Q: The target is molybdenum cofactor guanylyltransferase from a Gammaproteobacteria bacterium.

Target sequence: MKATGIILAGGKSSRMNYQDKAWLPYEGEPLIHRAINRLSPQVTQILISKNSSDQRYKKLLYTCIPDLNANFDGPLAGILACSSHVTNPLCLIIPCDTPNVPRNLKSLLLPHLGAADAAIPRFGGDCQPLFILAKTSRLGSIAPYISAGGRSVKGWLRNLSIAQVDFMSKEPFKNVNSPEQLK

Starting nanobody, numbered sequentially: DVQLVESGGGLVQPGGSLRLSCAYSGSTSGIYSLDWYRQAPGKERELVAGIIIDRDGYADSTNYADSVKGRFTISRDSAKNTVYLQMNSLKPEDTAVYYCNAFGYFGGEFQDYWGQGTQVTVSS

Predicted complex (target, then binder):
Amino acid sequence: MKATGIILAGGKSSRMNYQDKAWLPYEGEPLIHRAINRLSPQVTQILISKNSSDQRYKKLLYTCIPDLNANFDGPLAGILACSSHVTNPLCLIIPCDTPNVPRNLKSLLLPHLGAADAAIPRFGGDCQPLFILAKTSRLGSIAPYISAGGRSVKGWLRNLSIAQVDFMSKEPFKNVNSPEQLK
Amino acid sequence: DVQLVESGGGLVQPGGSLRLSCAYSGSTSGIYSLDWYRQAPGKERELVAGIIIDRDGYADSTNYADSVKGRFTISRDSAKNTVYLQMNSLKPEDTAVYYCNAFGYFGGEFQDYWGQGTQVTVSS
Repeated sequence: MKATGIILAGGKSSRMNYQDKAWLPYEGEPLIHRAINRLSPQVTQILISKNSSDQRYKKLLYTCIPDLNANFDGPLAGILACSSHVTNPLCLIIPCDTPNVPRNLKSLLLPHLGAADAAIPRFGGDCQPLFILAKTSRLGSIAPYISAGGRSVKGWLRNLSIAQVDFMSKEPFKNVNSPEQLK
Repeated sequence: DVQLVESGGGLVQPGGSLRLSCAYSGSTSGIYSLDWYRQAPGKERELVAGIIIDRDGYADSTNYADSVKGRFTISRDSAKNTVYLQMNSLKPEDTAVYYCNAFGYFGGEFQDYWGQGTQVTVSS
């Protein structure tokens, strides 16, 4: 089944002097470039959710979509903003600040999806809720969740049927949070 | 410091083909993307095709502007330090100066380097 990739490319960090984290170097390479390269072999469309006006987004030939609502931001806002641009029956959603996201994440999650609305990784009882293989039809549930006062991805996922897929390590899902992890 | 030299431009009839080459040299290990831009007379420079280099040795990611999808192909020969733009089914609106661009991380910041450009003219 074909999938649309959604890269959650945003968030400024006080530990990074409020710069657009997507354009910070990881071993000299922009985090957003790394995310694109890891996602592109798994999907047929890539959408980038951004929340800054960094001019370097113009160097990308992928559709970059800002948040739609000033009263609502964060990862779920990014997913909602991208949802009207999705052209495939599945969405593979990842954050940009996880430099080692598996290149085969879709292949690892898809066999477990079945009748569920989405599949997410789990390690040692801890779910990784920002790494999501979702049926595109279920993205329509975001707007009602927000209208009822919801804001978080994890909260939205609780309203869905979720397949949790066990992984042997948390390392692929670790994010970078400090200047020492970036060059 | 990266140097870029484009070649392969010329005059071609509508429906024809050209292959542009861009040889890059200097501090090439810092390059993370290689792109082709074009600038038609009286217009802004626009991104046409791009390669995001996979530094882990997997396949590079390539993409295209909508105006050239299906007609143009970007590729890279890392052994020759050369990026190519194969242009098929050329149209008069493809007439422009074509520029090669390298984007990389040098001296603690991201920088662009540009070639001098090569003229492509599509005219009957």

A: All structures and effects on binding here are computed, and none has been tested experimentally.

Q: Binder Asp54, in CDR2, touches target Asn37 and forms a salt bridge with Arg103. Does D54H hurt or help binding?

A: It is predicted to hurt badly. The model finds no reliable placement for the variant, so contacts cannot explain the loss, though the ring may be too bulky here.

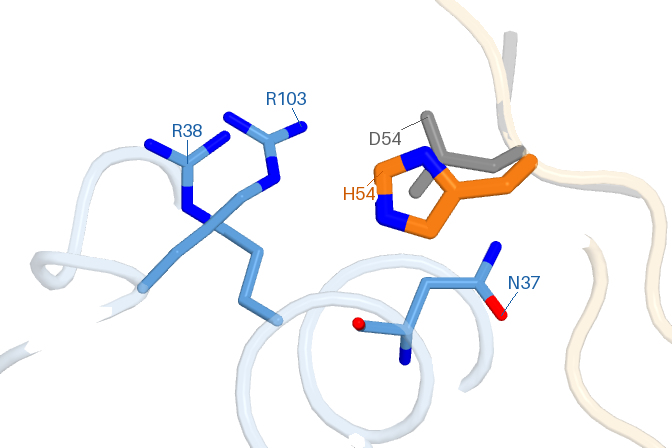
D54H beside target Asn37, Arg38 and Arg103, with the old side chain gray, the new one orange and target residues blue. The close-ups each come from a single predicted structure, whose polar contacts are dashed; the description keeps to bonds found in a majority of the models.

Q: Binder Tyr105, in CDR3, lies against target Pro25 and Gly28. Which way does Y105L shift affinity?

A: Neither way; predicted affinity holds. Leucine only grazes Gly28, suggesting that the ring's contacts contribute little.

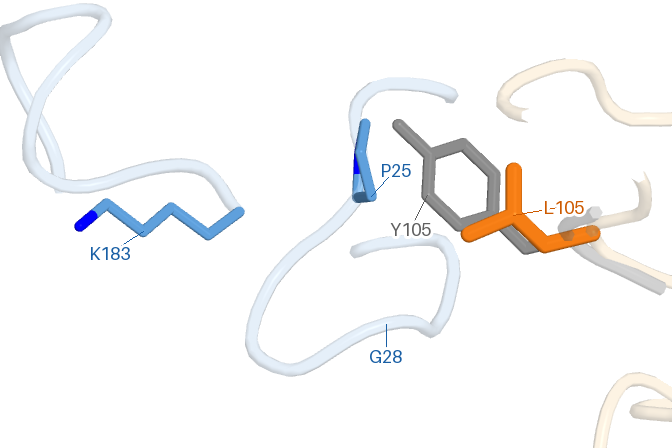
Y105L with target Pro25, Gly28 and Lys183.

Q: Binder Ile52, in CDR2, rests on the target helix at His33, Ile36 and Asn37. Is I52R an improvement?

A: No, it is a large predicted step backward. Arginine keeps His33 and Ile36 but loses Asn37. Binder Asp54 also leaves Asn37, and binder Ser61 loses its hydrogen bond to target Ser40. A long, charged chain probably disturbs a snug, partly hydrophobic fit.

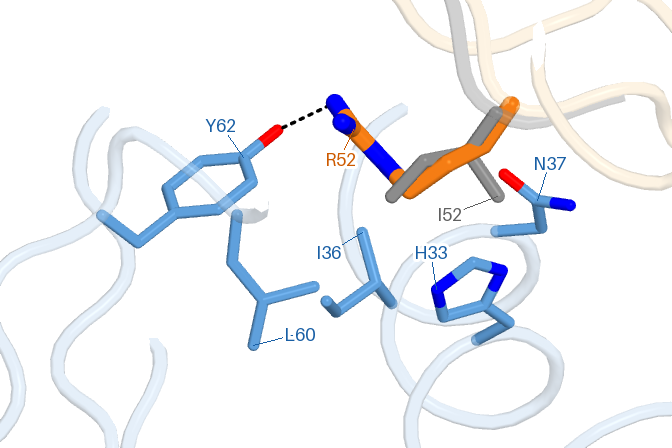
I52R with target His33, Ile36, Asn37, Leu60 and Tyr62.

Q: Binder Phe110, in CDR3, contacts target Pro25 and Pro30. Is F110Y worth pursuing?

A: Not for binding, which is predicted to be unchanged. Tyrosine hydrogen-bonds to the backbone of target Trp23 and touches Trp23, Pro30 and Arg56, but leaves Pro25. The exchange appears even, with either aromatic ring serving.

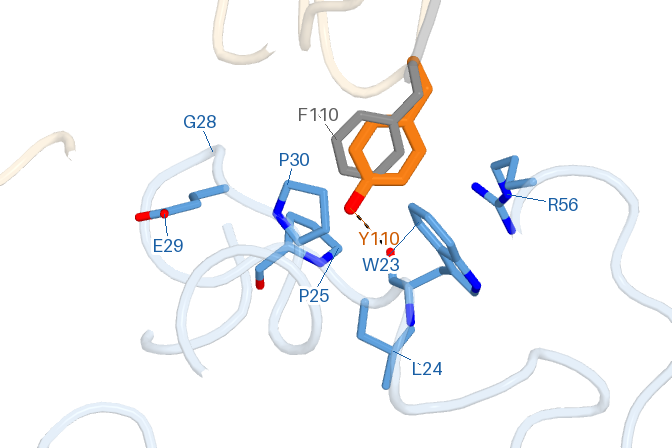
F110Y with target Trp23, Pro25, Pro30 and Arg56.

Q: Binder Ser33, in CDR1, just brushes target His33. Does S33K help or hurt?

A: Neither, in the model. Lysine leans on His33 and hydrogen-bonds to the backbone of target Lys59, while binder Phe103 loses contact with Lys59. Gain and loss may cancel.

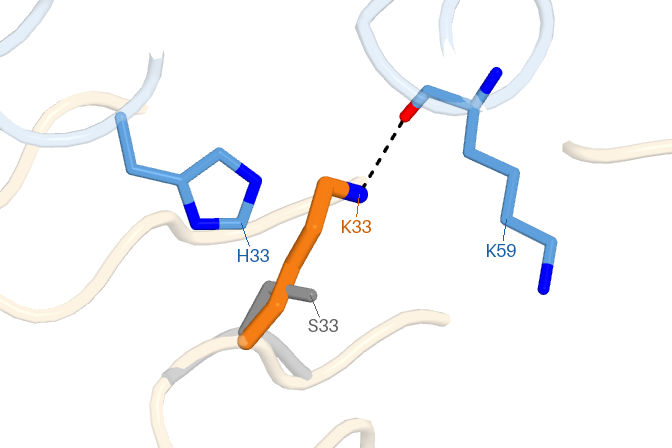
S33K with target His33 and Lys59.

Q: Binder Tyr58, in CDR2, sits against target Arg103. Where does Y58F move affinity?

A: It likely stays put. Phenylalanine keeps that contact, so the hydroxyl seems dispensable. Binder Phe103 slips off target Arg56 at no apparent cost.

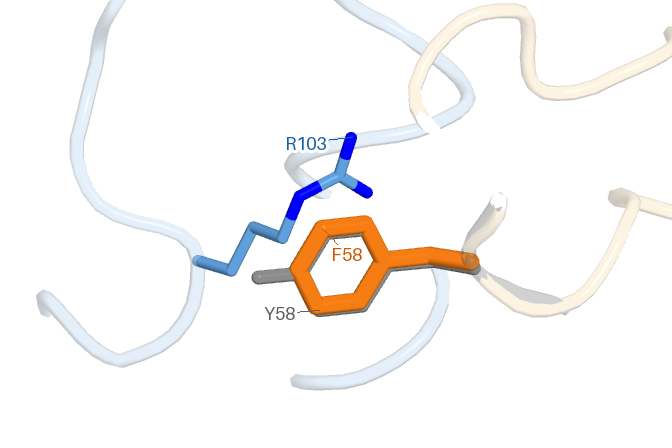
Y58F with target Arg103.

Q: Does D54T, replacing the binder aspartate that meets target Asn37 and Arg103, improve on the template?

A: No, predicted binding is far worse. Threonine touches Asn37 but lacks the salt bridge. Binder Asp56 also loses its bridges to target Arg34 and Arg38, and binder Ile52 leaves Asn37. New contacts from binder Arg55 and Phe110 do not compensate. Threonine's branching close to the backbone may distort CDR2.

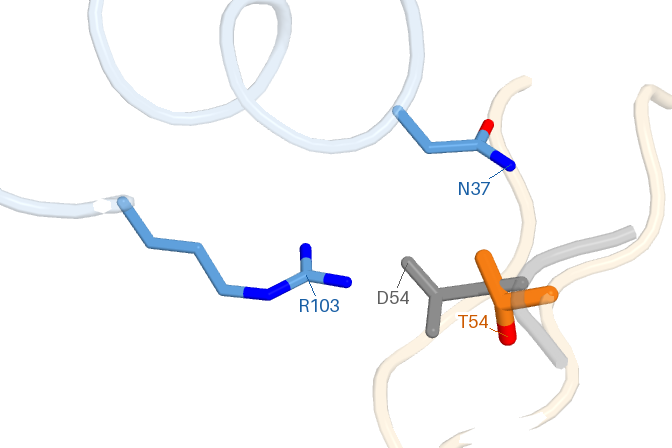
D54T with target Asn37 and Arg103.

Q: F110K puts lysine where the binder's ring meets target Pro25 and Pro30. Is it worth pursuing?

A: No, it is expected to bind much worse. Lysine leaves both prolines and lands against target Arg56, where the positive charges probably repel. Binder Tyr105 shifts from target Gly28 toward Trp23 and Pro30, and binder Phe103 loses target Lys59.

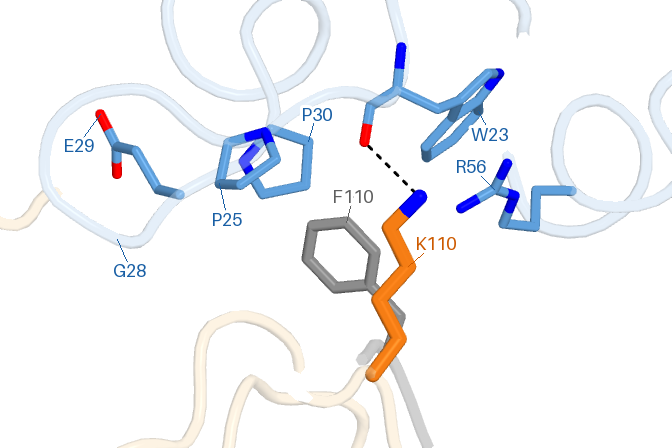
F110K with target Trp23, Pro25, Pro30 and Arg56.

Q: Binder Asp56, in CDR2, forms salt bridges with target Arg34, Arg38 and Arg103. Does D56E hurt or help?

A: It helps predicted binding, and this variant becomes the template. Glutamate keeps the bridges and also lies along Arg34, so its extra reach may suit the arginine cluster. It does come near the like charge of target Glu29. Binder Phe110 trades target Pro25 for Arg56, while binder Ile52 and Tyr105 lose target Asn37 and Gly28, respectively.

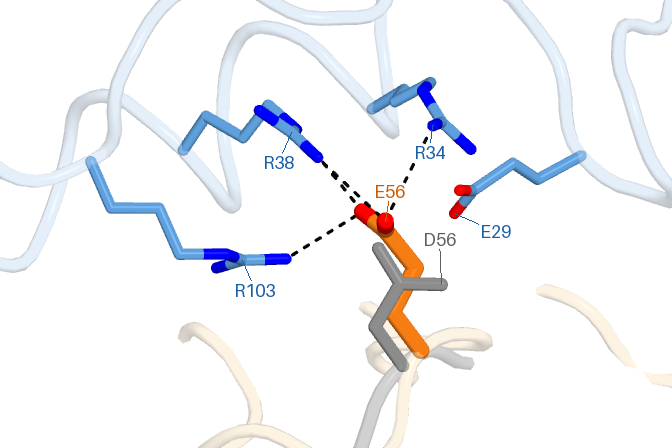
D56E with target Glu29, Arg34, Arg38 and Arg103.

Q: In this template, binder Ile52 touches target His33 and Ile36. Which direction does I52P take affinity?

A: Sharply downward, by prediction. No dependable binding arrangement emerges, leaving no contacts to interpret. Proline restricts the backbone and removes its amide hydrogen, which could misshape CDR2.

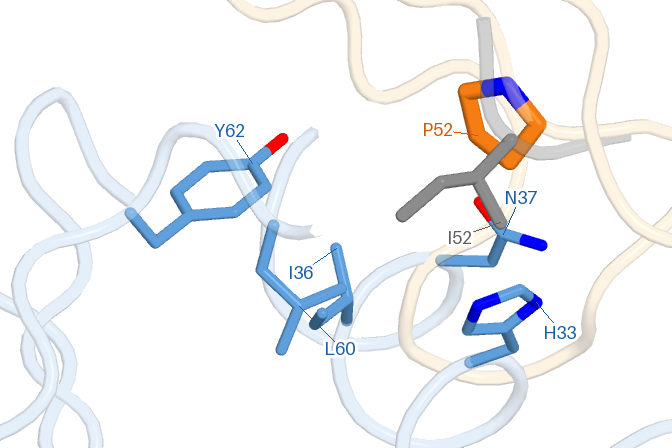
I52P, overlaid on the template's pose, with target His33, Ile36, Asn37, Leu60 and Tyr62.

Q: Binder Tyr32, in CDR1, started out covering target Gly28, Glu29 and Pro30, with a hydrogen bond to the Gly28 backbone. Is Y32S an improvement over the template?

A: Yes, a predicted improvement, and it joins D56E in the template. Serine hydrogen-bonds to target His33. Binder Ile52, Tyr105 and Phe110 regain target Asn37, Gly28 and Pro25, respectively, with Phe110 leaving Arg56. Binder Glu56 moves clear of target Glu29 and no longer lies along Arg34, though its salt bridges remain. Removing the ring may let the neighboring loops settle.

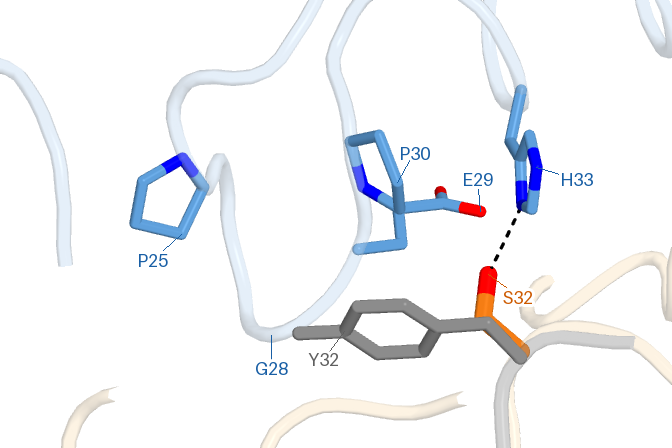
Y32S with target Gly28, Glu29, Pro30 and His33.

Q: Binder Phe103, in CDR3, nestles among target Trp23, His33, Arg56 and Lys59. Is F103V worth pursuing?

A: No, it binds worse in the model. Valine makes no lasting contact, probably because it is too short. Binder Ser32 swaps its hydrogen bond to target His33 for contact with Glu29, and binder Arg55 loses a hydrogen bond to the backbone of target Gly28.

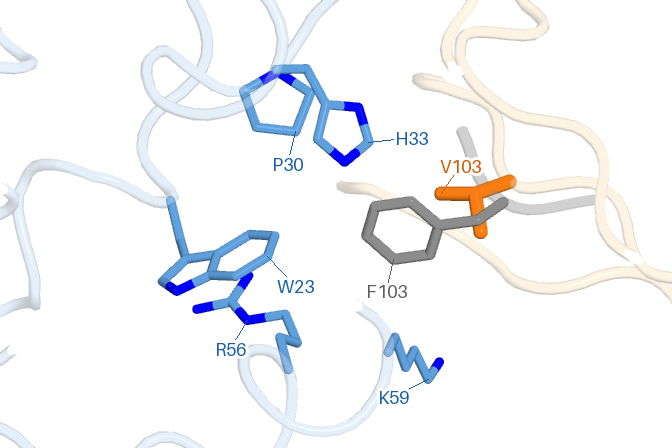
F103V with target Trp23, His33, Arg56 and Lys59.

Q: Y58W enlarges the binder ring resting on target Arg103. Does that help or hurt?

A: Neither, computationally. Tryptophan keeps the contact, although binder Arg55 loses its hydrogen bond to target Gly28. Any of the rings tried seems an adequate partner for the arginine.

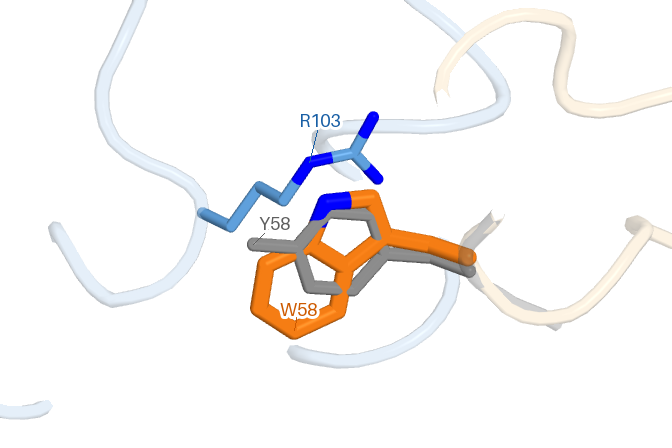
Y58W with target Arg103.

Q: Binder Gly50, in CDR2, makes only glancing contact with target Leu61. How does G50W shift affinity?

A: Downward; affinity likely drops. Tryptophan touches target Leu60, Leu61 and Tyr62 and hydrogen-bonds to the backbone of Lys59 and Leu60. Binder Asn63 also gains a hydrogen bond to Leu60, but binder Asp54 loses target Asn37. The added contacts do not explain the drop; perhaps the bulk pushes CDR2 out of place.

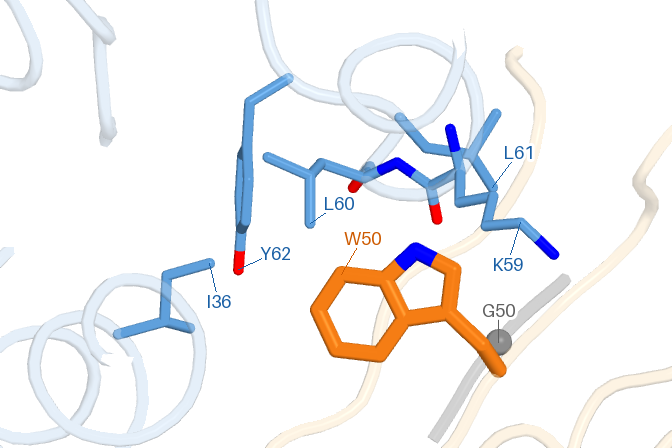
G50W with target Lys59, Leu60, Leu61 and Tyr62.

Q: Binder Asp54 still touches target Asn37 and pairs with Arg103. Does D54N improve on the template?

A: No, it is predicted to be on par. Asparagine keeps Asn37 without the salt bridge, while binder Ile52 loses Asn37. Aspartate's shape therefore seems to matter more than its charge, although histidine and threonine were tried on an earlier template.

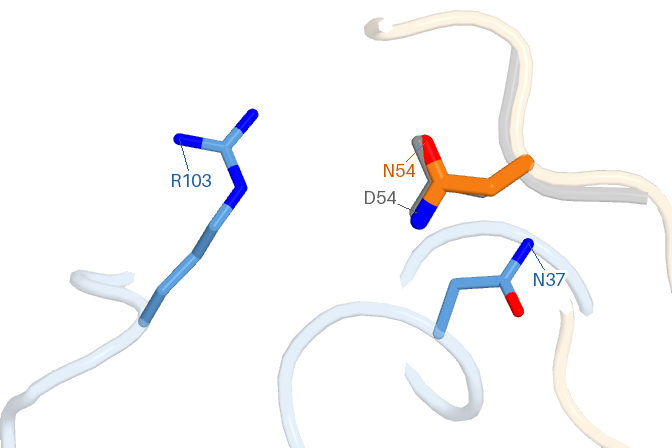
D54N with target Asn37 and Arg103.

Q: Which design is best overall?

A: Y32S+D56E, which is predicted to bind far better than the start and has a confidently modeled interface.

Final sequence: DVQLVESGGGLVQPGGSLRLSCAYSGSTSGISSLDWYRQAPGKERELVAGIIIDREGYADSTNYADSVKGRFTISRDSAKNTVYLQMNSLKPEDTAVYYCNAFGYFGGEFQDYWGQGTQVTVSS

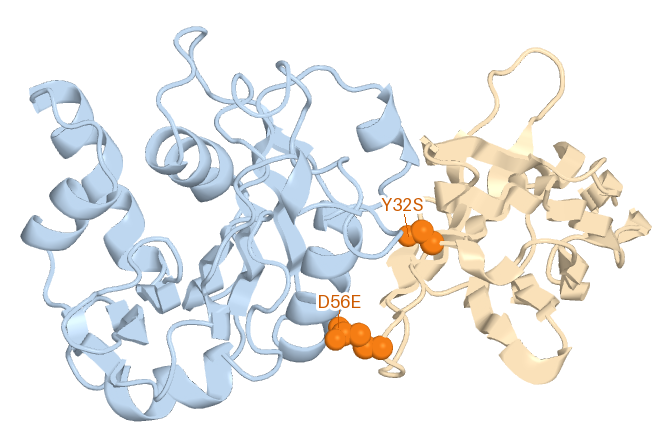
The final complex, with the target pale blue, the binder pale orange and side chains that differ from the start as orange spheres.

Q: What does this target want from a binder?

A: The predictions favor an acidic side chain at binder position 56, glutamate over aspartate, facing target Arg34, Arg38 and Arg103. Against the helix carrying target His33 and Asn37, they favor isoleucine at binder position 52, aspartate or asparagine at 54, and a small serine at 32. In CDR3, they favor phenylalanine at 103 and an aromatic ring at 110.

Binder positions 33, 58 and 105 tolerate the edits tried. Framework Leu47, Ser61 and Asn63 and CDR3 Asp112 also contact the target, but were never varied.

The predictions argue against arginine or proline at binder position 52, histidine or threonine at 54, tryptophan at 50, valine at 103, and a positive charge at 110, near target Arg56. Keeping CDR2 well seated appears to count for more than adding contacts.